# An antibody Fv against cytidine deaminase, one side chain at a time

Our target is a cytidine deaminase from Bacillota, an enzyme that converts cytidine to uridine. The site is mostly loops, with a few strand residues, and it mixes charged and aromatic side chains.

Here is the target: MDKWATLYKKAQKEYSPRDVTPFIYAHNVVSALEAEDGKIFTGFCIESCSGVCNLCAERVAALNMFVNSGQTQIKRIITFRDKAPTEKETSSMPCGACREFLMQLDIKNKHTEILVDYEKRKVTTLEQLIPNWWGLSR

And here is our starting Fv: VH: QITLKESGPTLVKPTQTLTLTCTVSGFYLPKVNINWIRQPPGKALEWLGVIDDYGKGYYNAAFMSRLTITKDNSKNQVVLTMNNMDPVDTATYYCARSRPDKYERYLDYWGQGTLVTVSS VL: DIQMTQSPSSLSASVGDRVTITCKASQDIYRFLAWYQQKPGKAPKLLIYDASTRRTGVPDRFSGSGYGTDFTFTISSLQPEDIATYFCQQYYSYPFTFGQGTKLEIK

This is the structural model for those sequences.
């Protein structure tokens, strides 16, 4: 089983959309990432009634990696709702906040592979998703 | 526990206005859509309309001239108003929740329904 | 409006049988299709969304498949408690529309 299939299966186990409290809806978007050392970390979205409290699945997975391993560099990441990413039908690209967080977490994450289409194994990189990033001159 | 409950009159005379209230609990009303659906006895479900998380209503064109959906977030209530009722409008009326994201607009929680009979 | 055509209108089967219900949309609705179960005197209950994704807590014997215009709902081994009417529904565009239903009975 290739690394993308492994990431897919681990993230899929976290998929369980539910109202956790009257204020929190969670697990409707899931993510799995492979850290630089090859370890895998998962995350799920947390949607709050207060937008400032929202956490995307990608950021939860990255925080899981950082807290539990000290690592900041991500080789590859997959994010999806109920089905594997497809180029046409599922937004599998991180939101702007997630793009910014991953870039600030480690500049080498500009090389992070992000899965665009599961069947085609089509990938893009974080740097392709955040052109002219303001922090490159720092 | 997520609940939706329809309330209002069970008998309405022809030409009168029907007002039904959907009272919700267990979730944050301003972040979801609330749909109204009806089912005439022994017949298929008919989608009437929805009020979205921003408070904008979308209506089935067949009913749009006499249908209004409003909400009061502070009371956890969504109100269906339907003018000029006719005996063919006799049905069980449901409110149902959907999430506003286009990929999640399926009806995940339903009220128990209330039968409204329109007759003289 | 998107018309949803469901077949058969009624179906009689034995416990343990495989049951198949089909739903056809009048235009491409991609995977924006849900299946509901309605027991007599009760509100509909969501079983499957996104054409094939089972809702949490729905038994594995219920499944859905399809994409575009042709969709299938299957009960792999019918149980006595599955007596109900089953509806498909598109949520691709407003107005949302339902199939006419399939009444399932145990013989």
């Amino acid at each position: 089983m290739d690394k993308w299939a492994t990431l897919y299966k681990k993230a899929q186990k976290e998929y369980s959309p539910r109202d956790v409290t009257p204020f929190i809806y969670a697990h409707n978007v899931v993510s799995a990432l492979e850290a630089e050392d090859g370890k895998i970390f998962t995350g799920f979205c947390i949607e709050s009634c207060s937008g400032v409290c929202n956490l995307c699945a990608e950021r939860v997975a990255a925080l899981n990696m950082f807290v539990n391993s000290g690592q900041t560099q991500i080789k590859r990441i997959i994010t999806f709702r109920d089905k594997a990413p497809t180029e046409k039908e599922t937004s599998s690209m991180p939101c702007g906040a997630c793009r910014e967080f991953l870039m600030q977490l480690d500049i080498k994450n500009k090389h992070t592979e992000i899965l665009v289409d599961y069947e085609k194994r089509k990938v893009t990189t974080l740097e392709q998703l955040i052109p002219n990033w303001w922090g490159l001159s720092r | 526990q997520i609940t939706l409950k329809e309330s209002g009159p069970t008998l309405v005379k022809p030409t009168q206005t029907l007002t039904l209230t959907c009272t919700v609990s267990g979730f944050y009303l301003p972040k979801v859509n609330i749909n109204w659906i009806r089912q005439p006895p022994g017949k298929a479900l008919e989608w009437l309309g929805v009020i979205d998380d921003y408070g904008k209503g979308y209506y089935n064109a067949a009913f749009m001239s006499r249908l209004t959906i409003t909400k009061d977030n502070s009371k956890n209530q969504v109100v269906l108003t339907m003018n000029n009722m006719d005996p063919v409008d006799t049905a069980t009326y449901y409110c149902a929740r959907s999430r506003p994201d286009k990929y999640e607009r399926y009806l995940d929680y339903w009220g128990q329904g209330t039968l409204v009979t329109v007759s003289s | 409006d998107i018309q949803m055509t469901q077949s058969p209108s009624s179906l009689s089967a034995s416990v343990g049988d495989r049951v198949t219900i089909t739903c056809k949309a009048s235009q491409d609705i991609y995977r924006f299709l849900a299946w509901y179960q309605q027991k007599p005197g009760k509100a509909p209950k969501l079983l499957i969304y996104d054409a094939s994704t089972r809702r949490t807590g729905v038994p594995d014997r219920f499944s859905g498949s399809g994409y575009g215009t042709d969709f299938t709902f299957t009960i792999s081994s019918l149980q006595p408690e599955d007596i109900a009417t089953y509806f498909c529904q598109q949520y691709y565009s407003y107005p949302f529309t339902f199939g006419q239903g399939t009444k399932l009975e145990i013989k």

Binder residues carry a VH or VL label, and numbering runs sequentially along each chain. At the outset, VH touches the target's Asp19, Pro22, Tyr25, Glu47, Cys49 and Arg81, while VL meets its Tyr15, Asp82, Lys83 and Glu89.

All structures here are computed, and all binding effects predicted from them, not measured. We compare each mutant with the parent, the best design so far.

## 1. Phenylalanine in place of VH Tyr103

If we introduce phenylalanine here in CDR-H3, we see far looser predicted binding. The tyrosine rests against the target's Arg81, whereas the mutant cannot be placed reliably on the target. Only a hydroxyl is gone, so it probably matters, though the contacts don't show how.

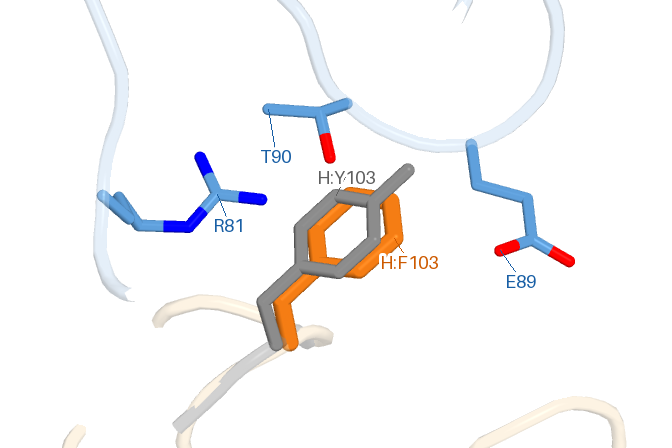
Phenylalanine (orange) in place of VH Tyr103 (gray), with target Arg81, Glu89 and Thr90 (blue). The close-ups each come from a single predicted structure, whose polar contacts are dashed; a bond that most other predictions lack is treated as absent in the text.

## 2. Histidine in place of VH Arg99

Next we follow the consequences of histidine at this CDR-H3 position: modelled binding worsens sharply. Arginine lies against the target's Tyr25 and forms a salt bridge with its Glu47. Histidine, shorter and mostly neutral, yields no dependable complex, perhaps for want of both reach and charge.

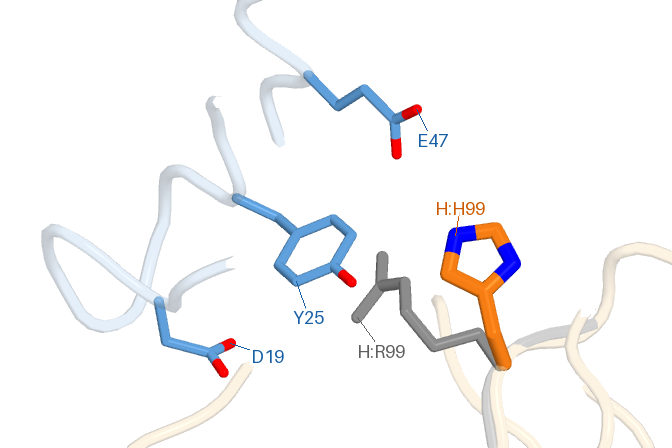
Histidine in place of VH Arg99, with target Asp19, Tyr25 and Glu47.

## 3. Tryptophan in place of VH Arg99

The tryptophan mutant is predicted to bind far worse, and its position on the target is uncertain. An indole could in principle stack on the target's Tyr25, but it is bulky and cannot replace the salt bridge.

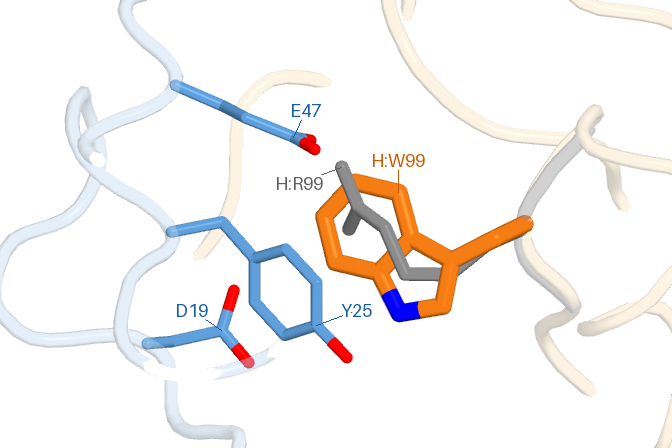
Tryptophan in place of VH Arg99, with target Asp19, Tyr25 and Glu47.

## 4. Glycine in place of VH Tyr103

Our model suggests that glycine here greatly hinders recognition, and no convincing bound arrangement emerges. Glycine removes the ring that meets the target's Arg81, and it may also make the loop floppier.

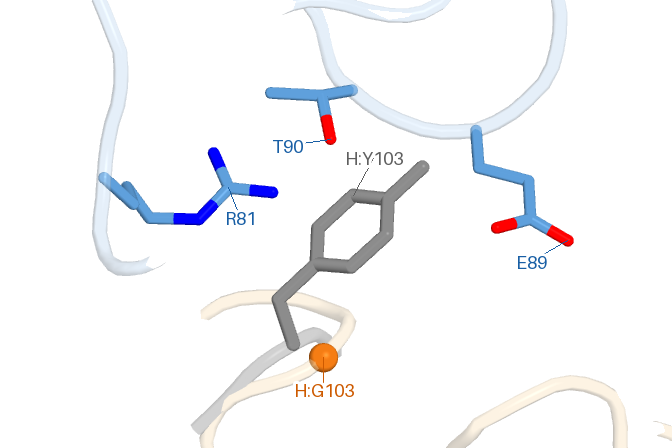
Glycine in place of VH Tyr103, with target Arg81, Glu89 and Thr90.

## 5. Phenylalanine in place of VL Tyr49

We modify the VL framework with phenylalanine, and predicted affinity falls steeply. The parent's tyrosine hydrogen-bonds to the target's Tyr15, while the mutant has no clear binding geometry. Keeping the ring seems insufficient without the hydroxyl.

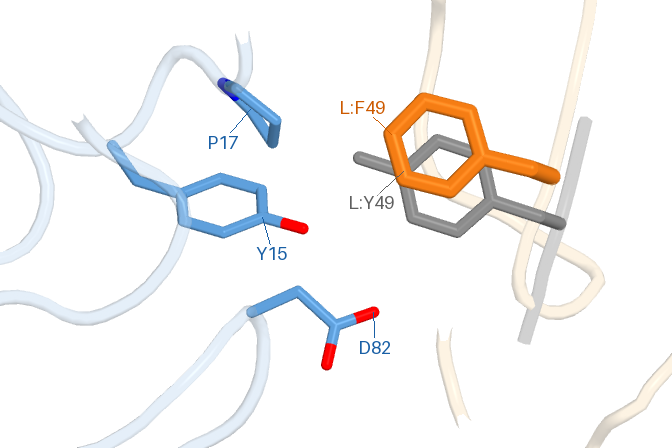
Phenylalanine in place of VL Tyr49, with target Tyr15, Pro17 and Asp82.

## 6. Arginine in place of VH Tyr106

If we introduce arginine here in CDR-H3, we see tighter predicted binding. The tyrosine has no consistent target contact, and arginine only grazes the target's Pro17 and Tyr25. Elsewhere, VH Glu104 gains a salt bridge to target Arg81, while VH Arg99 loses its bridge to target Glu47. The benefit may therefore come from the loop settling differently. This mutant becomes the parent.

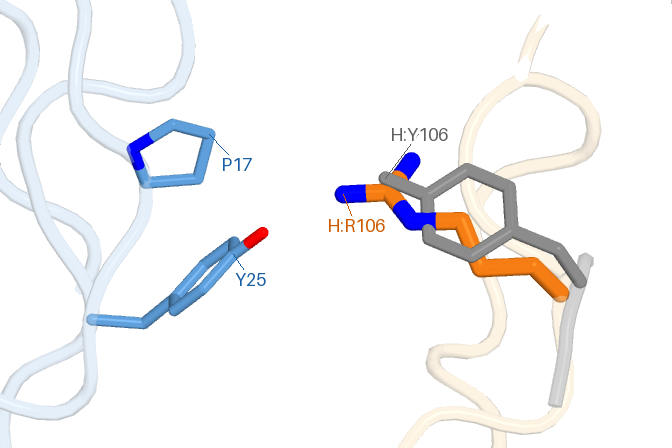
Arginine in place of VH Tyr106, with target Pro17 and Tyr25.

## 7. Tyrosine in place of VL Phe32

Now for the consequences of tyrosine in CDR-L1: computed binding roughly holds. Neither ring keeps in touch with the target, so the added hydroxyl apparently finds no partner there. We keep phenylalanine.

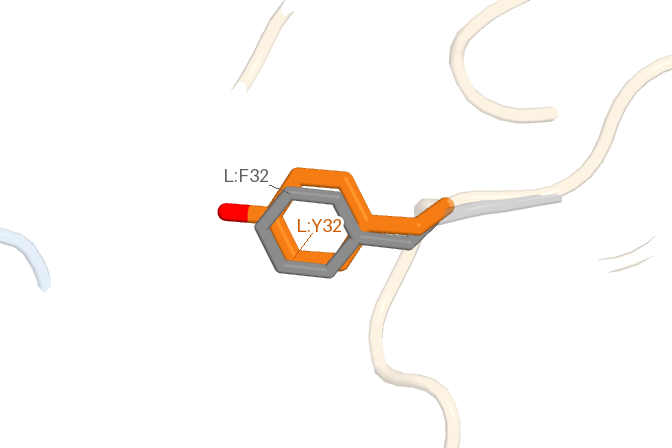
Tyrosine in place of VL Phe32, with no target residue close enough to draw.

## 8. Threonine in place of VH Tyr28

The threonine mutant is expected to bind far worse. This CDR-H1 tyrosine nestles against the target's Phe23 and Cys49 and shares a backbone-to-backbone hydrogen bond with its Pro22. With threonine, we get no reliable complex. Threonine could still offer that backbone bond, so the lost ring is the likelier cause.

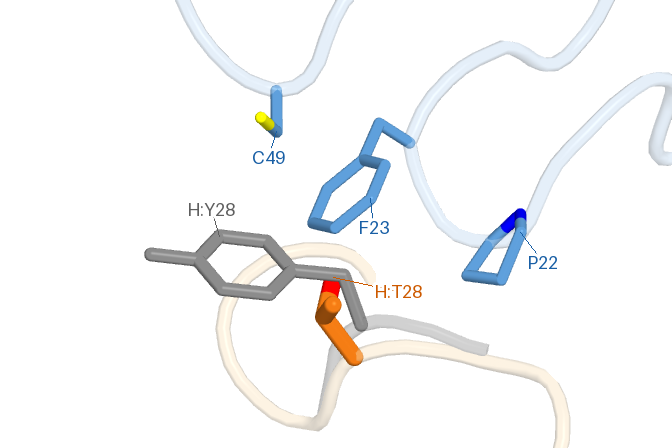
Threonine in place of VH Tyr28, with target Pro22, Phe23 and Cys49.

## 9. Lysine in place of VH Tyr54

Our model suggests that lysine here in CDR-H2 enhances recognition. We trade an aromatic ring for a flexible positive side chain, but neither makes lasting contact with the target, so the contacts don't explain the gain. The new parent carries VH Lys54 alongside VH Arg106.

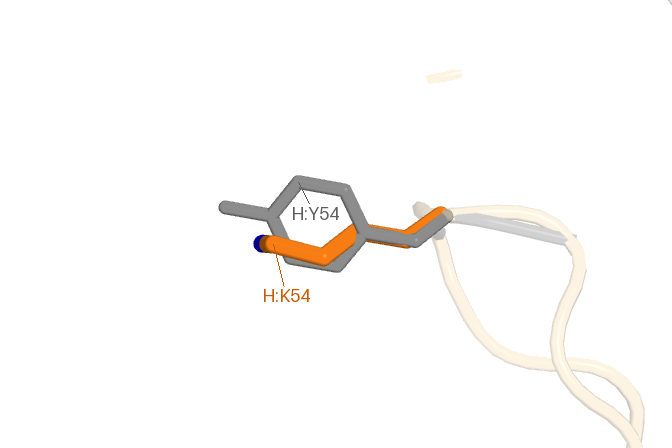
Lysine in place of VH Tyr54, with no target residue close enough to draw.

## 10. Lysine in place of VH Arg99

We modify CDR-H3 with lysine, and computed affinity drops sharply. In this parent, the arginine pairs with the target's Asp19 and still lies against its Tyr25. Lysine keeps the charge, yet cannot be placed with confidence. That points to arginine's flat guanidinium group, which suits both a carboxylate and an aromatic ring.

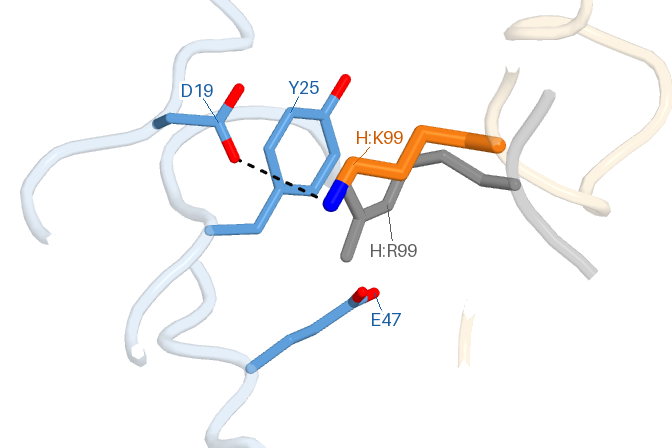
Lysine in place of VH Arg99, with target Asp19, Tyr25 and Glu47.

## 11. Aspartate in place of VH Arg97

If we introduce aspartate at the base of CDR-H3, we see much looser modelled binding. Arginine forms a salt bridge with the target's Asp19, and the mutant finds no trustworthy fit. Reversing the charge presumably turns attraction into repulsion.

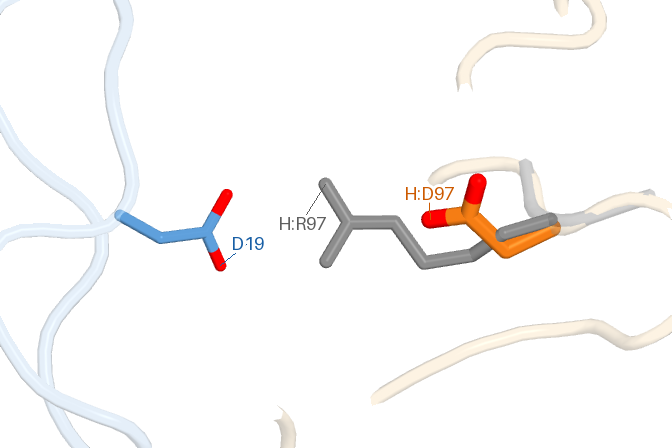
Aspartate in place of VH Arg97, with target Asp19.

## 12. Valine in place of VH Arg99

Consider the consequences of valine: predicted binding worsens greatly, and the bound structure is left uncertain. This short, nonpolar side chain cannot pair with the target's Asp19 and probably falls short of its Tyr25.

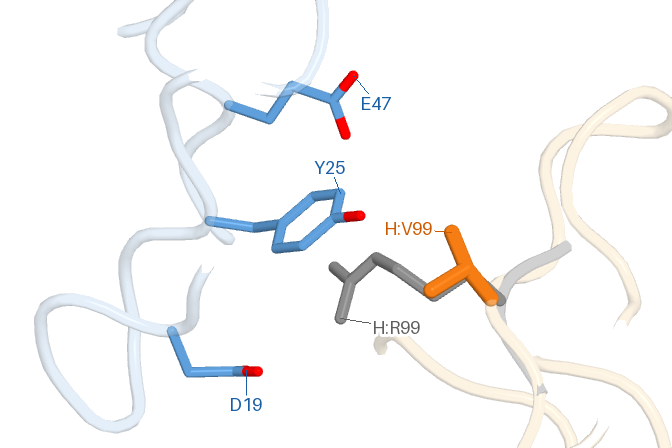
Valine in place of VH Arg99, with target Asp19, Tyr25 and Glu47.

## 13. Valine in place of VL Tyr49

The valine mutant is predicted to bind worse. The hydrogen bond to the target's Tyr15 disappears with no stable contact replacing it, and VL Arg31 loses its salt bridge to target Glu89. Like phenylalanine, valine lacks the hydroxyl this position seems to need.

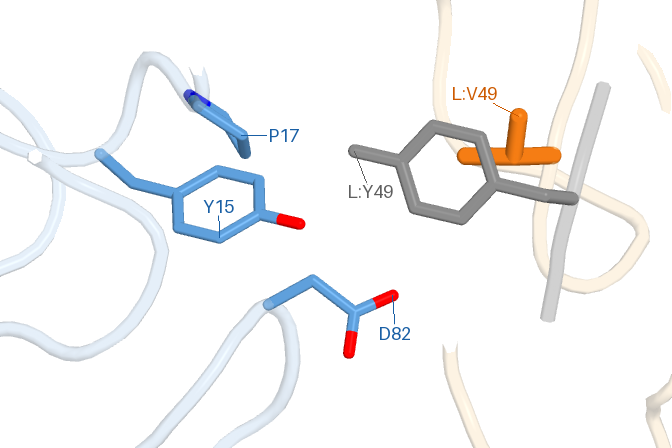
Valine in place of VL Tyr49, with target Tyr15, Pro17 and Asp82.

## 14. Asparagine in place of VL Asp50

Our model suggests that asparagine here in CDR-L2 enhances recognition. The aspartate makes a backbone hydrogen bond with the target's Lys83, but presses against its Asp82, bringing two negative charges together. Asparagine keeps that packing and hydrogen-bonds to target Asp82 instead.

Swapping repulsion for a hydrogen bond plausibly explains the gain, even though VH Glu104 loses a hydrogen bond to target Asn28. We add this mutation to the parent.

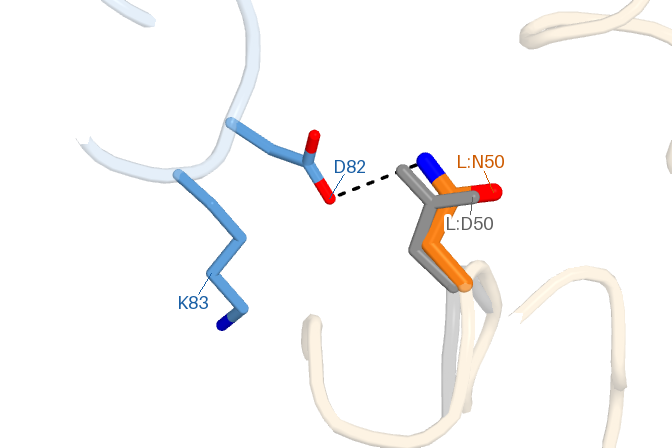
Asparagine in place of VL Asp50, with target Asp82 and Lys83.

## 15. Glutamine in place of VH Asp101

We modify CDR-H3 with glutamine, and expected affinity falls. Aspartate forms a salt bridge with the target's Arg81, whereas glutamine merely brushes its Glu47. This acid faces a positive partner, so neutralizing it probably removes a useful attraction.

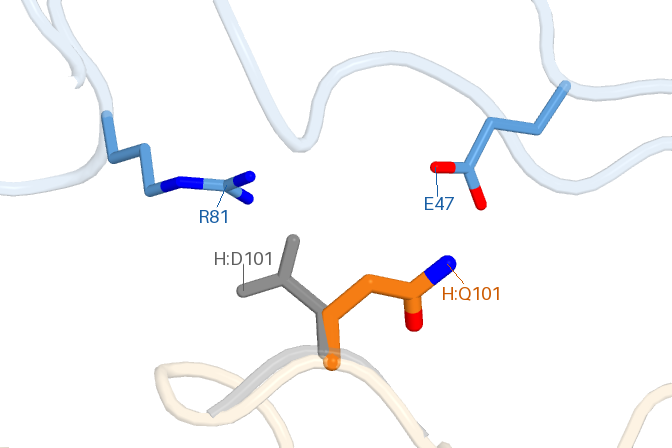
Glutamine in place of VH Asp101, with target Glu47 and Arg81.

## 16. Glycine in place of VH Tyr103, on the current parent

If we introduce glycine into this parent, we see looser predicted binding, though the drop is milder than before. The packing against target Arg81 vanishes, and the neighbours suffer too. VH Arg99 loses its salt bridge to target Asp19, and VH Glu104 its hydrogen bond to target Tyr25. VH Asp101 gives up its bridge to target Arg81 and sits near the target's like-charged Glu47. The tyrosine may thus help hold the whole loop in position.

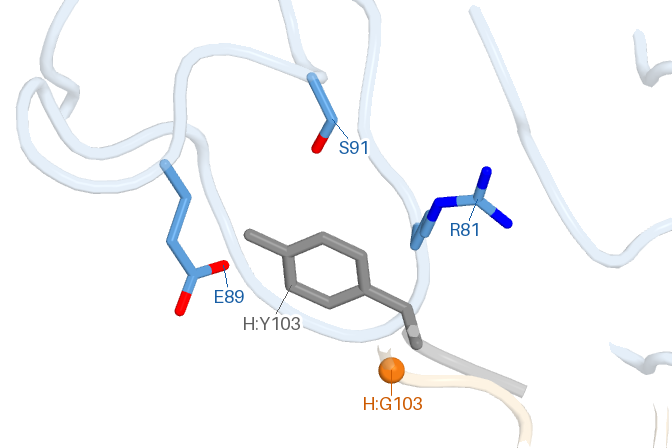
Glycine in place of VH Tyr103, with target Arg81, Glu89 and Ser91.

## What this target wants from a binder

Our best design has arginine in place of VH Tyr106, lysine in place of VH Tyr54 and asparagine in place of VL Asp50. It is predicted to bind far better than the start, with a confidently modelled interface.

Here is its sequence: VH: QITLKESGPTLVKPTQTLTLTCTVSGFYLPKVNINWIRQPPGKALEWLGVIDDKGKGYYNAAFMSRLTITKDNSKNQVVLTMNNMDPVDTATYYCARSRPDKYERRLDYWGQGTLVTVSS VL: DIQMTQSPSSLSASVGDRVTITCKASQDIYRFLAWYQQKPGKAPKLLIYNASTRRTGVPDRFSGSGYGTDFTFTISSLQPEDIATYFCQQYYSYPFTFGQGTKLEIK

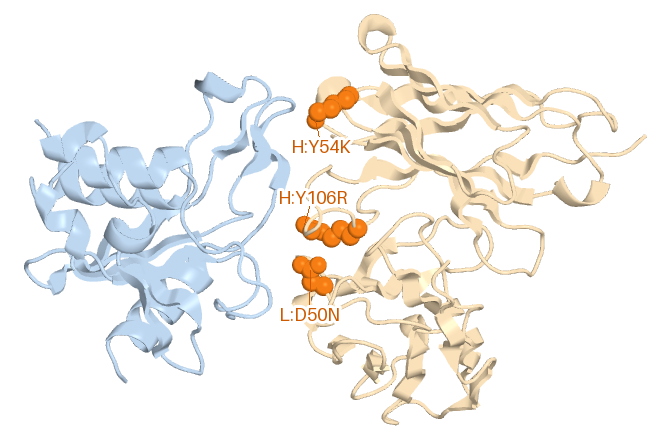
The whole final complex, with the target pale blue, the binder pale orange and the side chains that differ from the start as orange spheres.

In CDR-H3, the predictions favor matched charges: arginines at VH 97 and 99 for the target's Asp19, and acids at VH 101 and 104 for its Arg81. They also favor VH Arg106, which ends up hydrogen-bonded to target Tyr25, and VH Lys54, for reasons that remain unclear.

They favor tyrosine at VH 28 against target Cys49, at VH 103 against target Arg81, and at VL 49 for the hydrogen bond to target Tyr15. Around the target's Asp82 and Lys83, neutral polar side chains at VL 50, 52 and 53 supply hydrogen bonds, while VL Arg31 pairs with target Asp82 and Glu89.

On these predictions, we should avoid an acid at VL 50 or VH 97, a neutral residue at VH 101, and small replacements for those tyrosines. Even conservative swaps look costly, whether lysine in place of VH Arg99 or phenylalanine in place of VH Tyr103 or VL Tyr49.